# Fitting a minibinder to a 2'-5' RNA ligase

How does a small protein grip a surface that is partly oily and partly charged? Covering nonpolar side chains releases water, but covering polar ones costs energy unless they find new partners. That is the problem on our target, a 2'-5' RNA ligase from Kriegella. Every structure here is computed, and every effect on binding is a model's prediction, not a measurement.

The target sequence: MLFEFDSDINEYLVVVSPSETITNNVSFFKKLYHERFGRAHYINSKAHISLCHFDLLSSRESALKQEFDMYLNQLKGFEIGVSGFHGFQKNGLVYLKTEKEEIIRVQRLLTTVLRQRFHISKQIAQVLREPHITIARSNNDKQYTNSWNYFKDITYEHKFDVDRITVLRRKRTAATQKSSYKLAFEVVLGQC

Our 63-residue starting binder: SKKEKLKEKLKGYDFSEEDKKNLDSFLDNAPNFKANPEVYEDIGKIIKKMSEEDVKKFLKLLQ

The site combines a helical face, bearing target F28, F29, L32, E35 and R36, with nearby Y150 and a loop from D153 to Y156. We compare each design with the baseline, the best binder so far.

## D to W at position 42

Binder D42, in helix 3, forms a salt bridge with target R36 and a hydrogen bond with Y150. The mutation is predicted to destabilize the complex severely. No reliable pose emerges, probably because a bulky, neutral indole cannot replace the carboxylate. We keep D42.

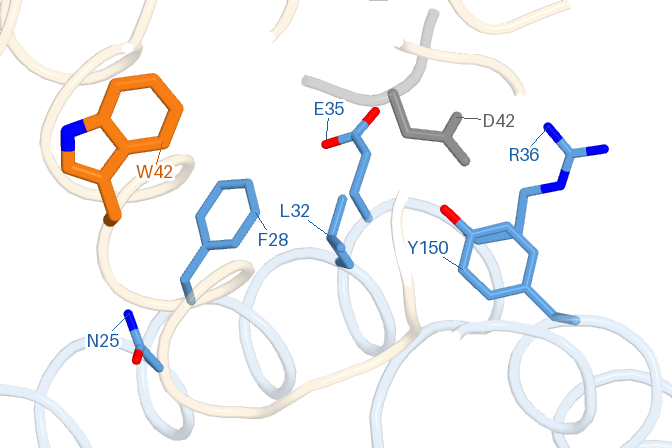
D to W at position 42, overlaid on the baseline pose near target R36 and Y150, with the old side chain gray, the new one orange and target residues blue. Only one of the repeated predictions is pictured each time, with dashes for its possible hydrogen bonds; the text follows the consensus of the predictions, so the two can differ.

## N to A at position 22, I to F at 47, K to L at 57, L to V at 61

Of these binder residues, only L61 in helix 4 holds a steady contact, with target N24. The set is predicted to be very damaging. Without a credible pose we cannot single out a cause, and the baseline stands.

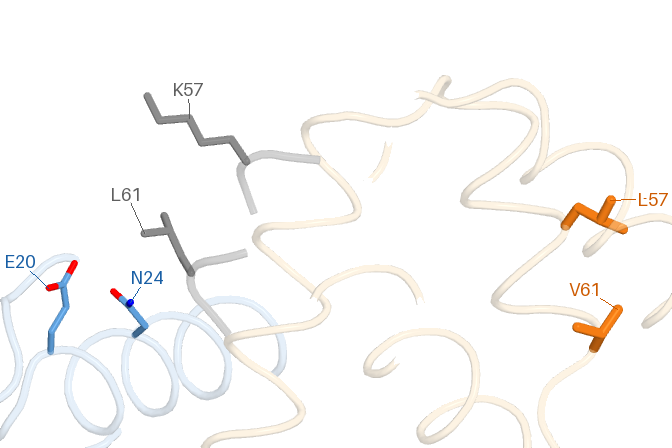
L to V at position 61 and K to L at 57, overlaid on the baseline pose near target E20 and N24.

## A to L at position 35

Binder A35 sits in a loop against target D153. Leucine is predicted to stabilize the complex, giving us a new baseline. It makes no steady contact itself, but binder V39 gains target I154, and L61 gains S27 and a hydrogen bond to N25, while some helix 2 contacts fade. The benefit may be an indirect reseating of the binder.

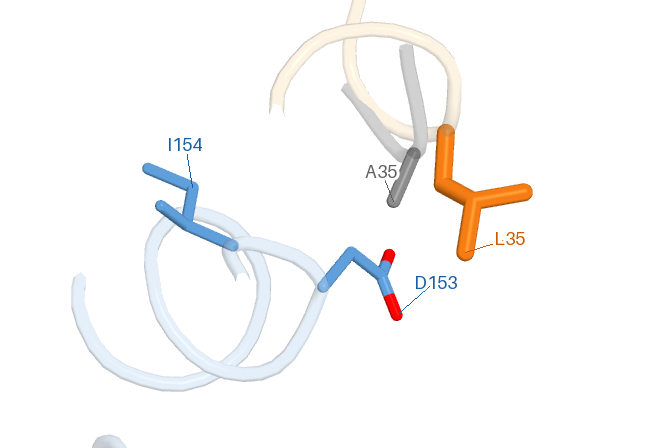
A to L at position 35, beside target D153 and I154.

## L to N at position 35, N to G at 36, I to F at 46, F to D at 58

In the binder, L35 has no steady partner, N36 grazes target Y150 and D153, I46 meets L32 and E35, and F58 rests on F28 and K31. This design is predicted to be highly damaging, and we drop it. Its placement is uncertain; a charge beside target F28 is one suspect.

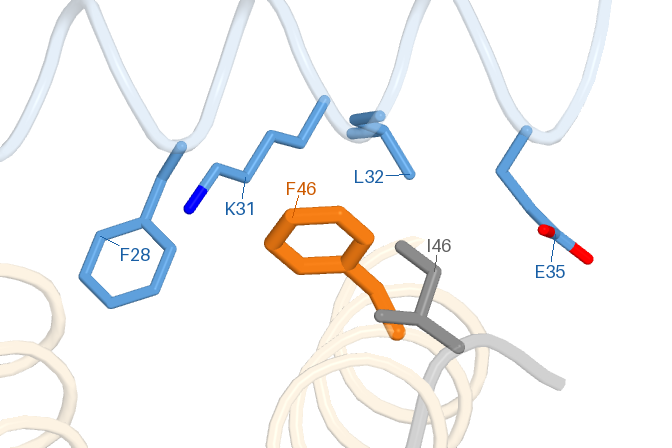
I to F at position 46, with target F28, K31, L32 and E35.

## L to I at position 35, L to W at 61 and 62

Binder L35 still lacks a partner, L61 spans target N24, N25, S27, F28 and K31, and L62 touches F28. The combination is predicted to destabilize the complex, so the leucines stay. Binder W62 adds target N25, but W61 retains only N24, suggesting that the large rings fit awkwardly.

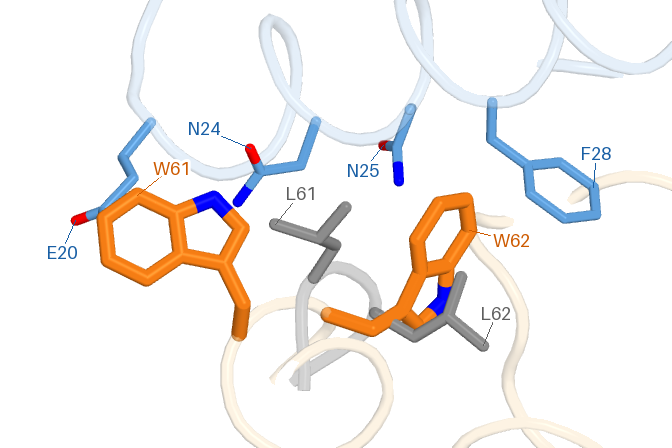
L to W at positions 61 and 62 near target N24, N25 and F28, with the old binder overlaid on the new pose.

## N to D at position 22, N to T at 36, I to L at 46, L to V at 62

Binder N22 has no steady contact, N36 brushes target Y150 and D153, I46 meets L32 and E35, and L62 touches F28. Together the mutations are predicted to be advantageous, and all enter the baseline. Binder T36 now lies against target D153 and I154, L46 keeps E35, V62 keeps F28, and L35 reaches F28. Closer loop packing may help, though no mutation is isolated.

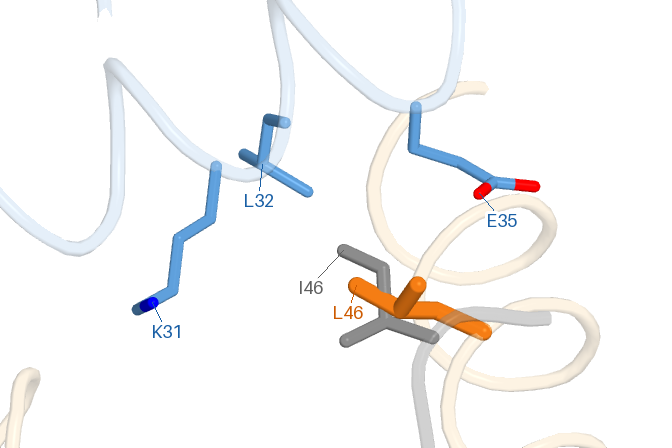
I to L at position 46, with target K31, L32 and E35.

## A to L at position 30, P to K at 31, L to I at 59

None of these binder residues, in helices 2 and 4, touches the target steadily. The design is predicted to stabilize the complex greatly and becomes the baseline. Binder L30 reaches target F28, as do F26 and F33, and F33 also gains F29. Binder N32 gives up target E157 and H158. Fuller burial of F28 is a plausible reason, although removing proline could also settle the helix.

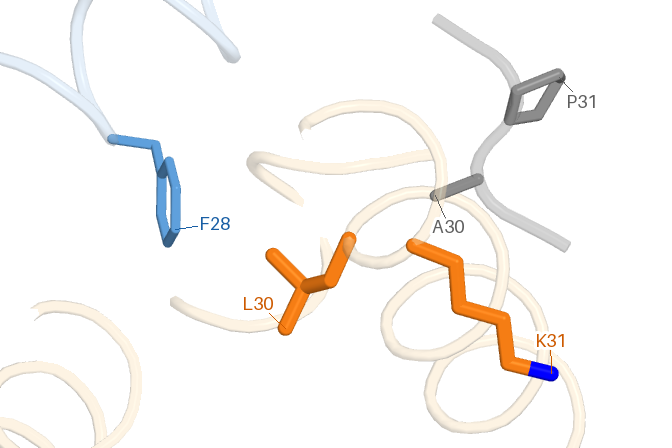
A to L at position 30 and P to K at 31 near target F28, with the old binder overlaid on the new pose.

## F to Y at position 33

Binder F33 nestles among target F28, F29, I154 and Y156, and shares a backbone hydrogen bond with T155. Tyrosine is predicted to be tolerated, with no clear gain, so F33 stays. The ring keeps its partners, and a further hydrogen bond to T155 appears. Ring packing seems to be what counts.

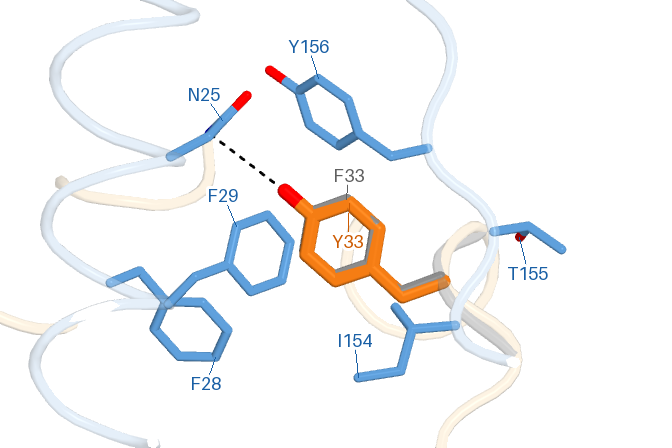
F to Y at position 33, among target F28, F29, I154, T155 and Y156.

## F to M at position 26, F to T at 33, L to I at 35, E to K at 38

Binder F26 and F33 cover target F28, L35 now touches I154, and E38 pairs with R36. These mutations are predicted to destabilize the complex badly, and none is kept. No dependable pose remains. Both the lost rings and a positive charge facing target R36 could contribute.

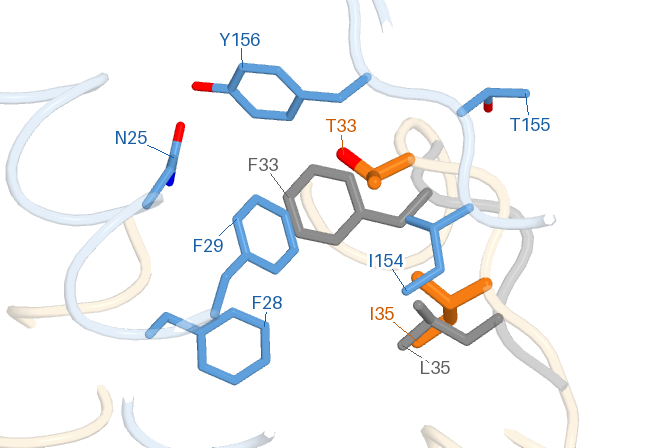
F to T at position 33 and L to I at 35, near target F28, F29 and I154.

## L to Y at position 46

Binder L46, in helix 3, lies across target K31, L32 and E35. Tyrosine is predicted to be damaging, so leucine remains. It hydrogen-bonds to the backbone of target R36 but loses K31, while binder V39 loses L32. The ring probably disturbs more packing than its new bond repays.

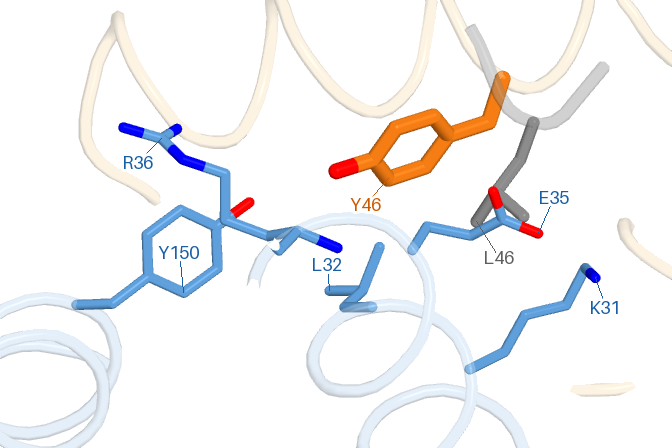
L to Y at position 46, with target K31, L32, E35 and R36.

## F to Y at position 33, L to W at 35, I to K at 43

Binder F33 and I43 both contact target F28, and L35 touches I154. The trio is predicted to be severely damaging, and we discard it. There is no trustworthy pose, but Y33 was tolerated alone, so suspicion falls on the bulk of W35 or the charge of K43.

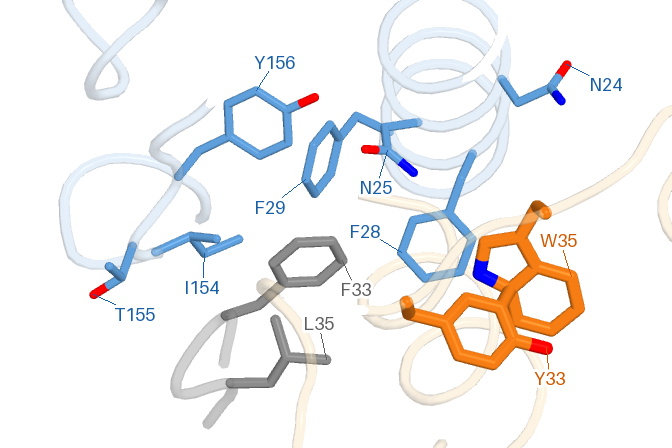
F to Y at position 33 and L to W at 35, overlaid on the baseline pose near target F28 and I154.

## N to V at position 32, F to I at 33, K to Y at 49, V to W at 62

Binder N32 skims target T155, F33 lies between helix and loop, K49 pairs with E35, and V62 touches F28. The design is predicted to destabilize the complex sharply, leaving the baseline unchanged. Binder I33 holds only target Y156, and the salt bridge is gone. Those losses likely outweigh the new reach of W62 to target N25 and F29.

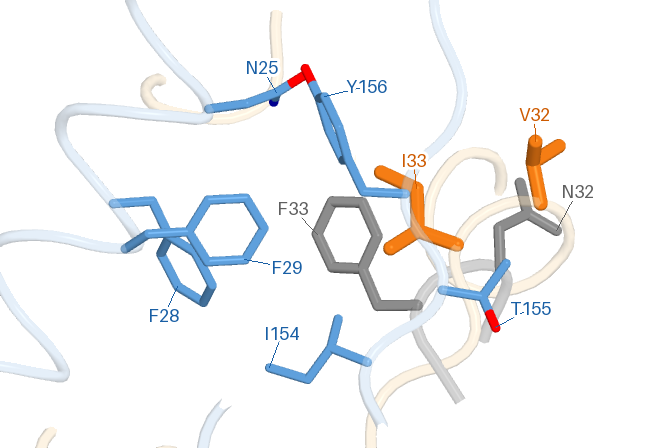
F to I at position 33 and N to V at 32, near target F28, F29, T155 and Y156.

## L to A at position 30, L to V at 46 and 61, V to F at 62

Binder L30, L61 and V62 all touch target F28, while L46 covers K31, L32 and E35. This set is predicted to be very damaging and is not adopted. Binder V46 keeps its partners and F62 adds target N25, but F26, A30, F33 and V61 all lose F28. Uncovering that ring is the likely cost.

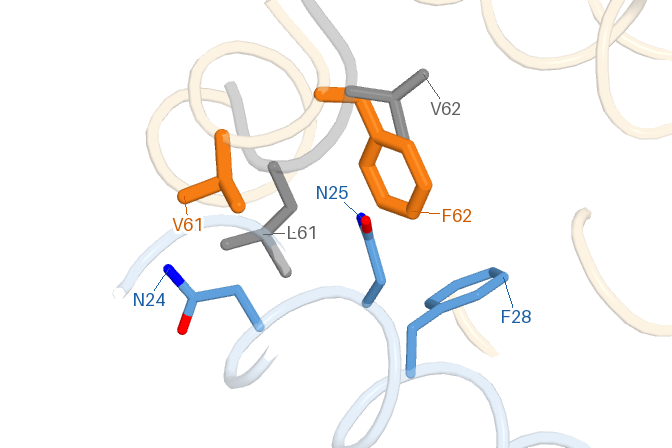
L to V at position 61 and V to F at 62 near target N24, N25 and F28, with the old binder overlaid on the new pose.

## F to K at position 58

Binder F58, in helix 4, rests against target F28 and K31. Lysine alone is predicted to destabilize the complex drastically, and no convincing pose results. Presumably it removes aromatic packing while bringing like charges together. We retain F58.

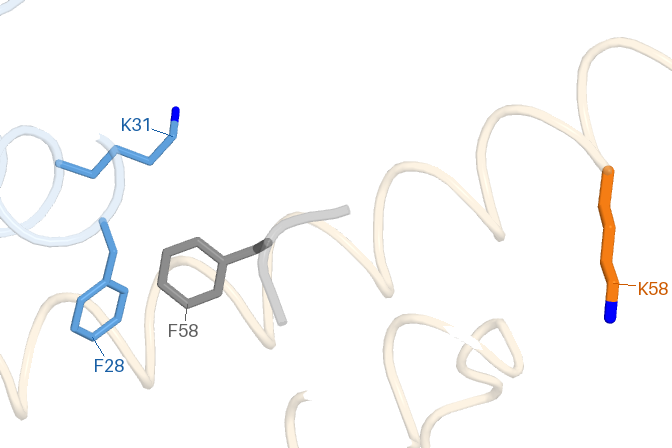
F to K at position 58, overlaid on the baseline pose beside target F28 and K31.

## F to L at position 33, V to E at 39, K to H at 45

Binder F33 adjoins target F28 and F29, V39 meets L32 and Y150, and K45 sits near the like-charged R36. The mutations are predicted to be highly damaging, so we set them aside. The pose is unresolved; losing the ring or burying a glutamate could swamp any relief of repulsion.

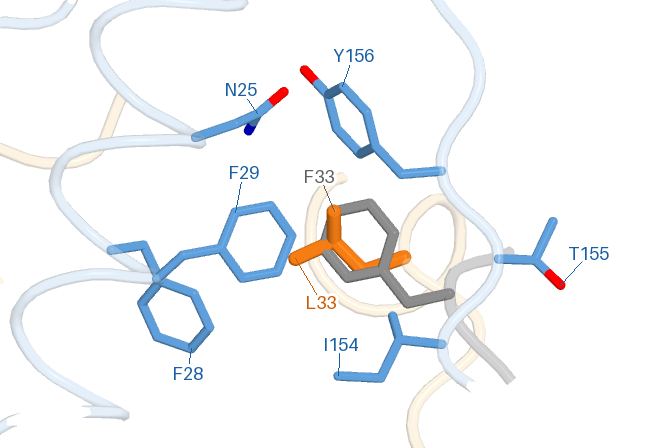
F to L at position 33, among target F28, F29, I154 and Y156.

## F to V at position 33, K to R at 49, L to W at 61

Binder F33 and L61 flank target F28, and K49 pairs with E35. This design is predicted to destabilize the complex strongly, and the baseline holds. Binder R49 preserves the salt bridge, but V33 keeps only target Y156, and W61 only S27 and K31. Again, lost packing around F28 seems responsible.

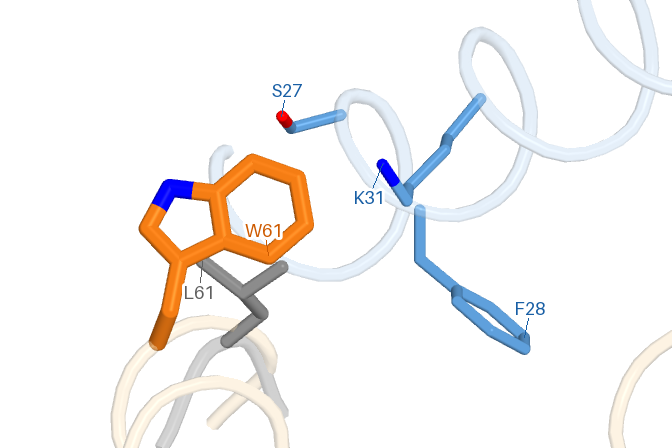
L to W at position 61 near target S27, F28 and K31, with the old binder overlaid on the new pose.

## V to N at position 62

Binder V62, just beyond helix 4, leans on target F28. Asparagine is predicted to be severely damaging, so valine stays. It only grazes target N24, N25 and F28, while binder F26 loses F28 and F58 loses K31. A polar amide apparently seals this edge poorly.

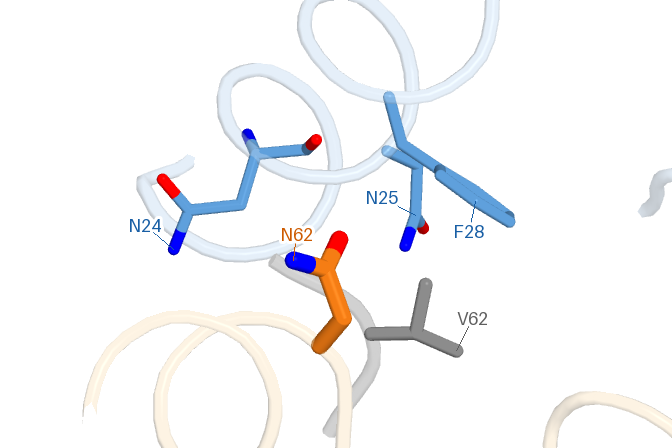
V to N at position 62, with target N24, N25 and F28.

## What this target wants

The best design carries D22, L30, K31, L35, T36, L46, I59 and V62, and is predicted to be far more stable in complex than the start, with a confidently modelled interface.

Its sequence: SKKEKLKEKLKGYDFSEEDKKDLDSFLDNLKNFKLTPEVYEDIGKLIKKMSEEDVKKFIKLVQ

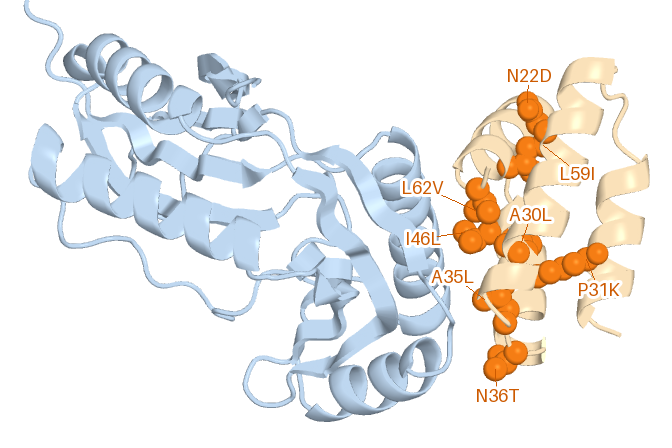
The final complex, with the target pale blue, the binder pale orange and the mutated side chains as orange spheres.

The predictions favor a nonpolar collar around target F28, built from binder F26, L30, F33, I43, F58, L61 and V62. Binder position 33 suits F or Y, reaching from the target's helix to its loop, and leucine suits 35 and 46. At the rim, they favor complementary charges: binder E38 and D42 facing target R36, and K49 facing E35.

They disfavor charged or polar replacements at binder positions 58 and 62, tryptophan at 42 and tyrosine at 46. Nonaromatic residues at 33 and tryptophan at 61 also look risky, though we see them only alongside other mutations.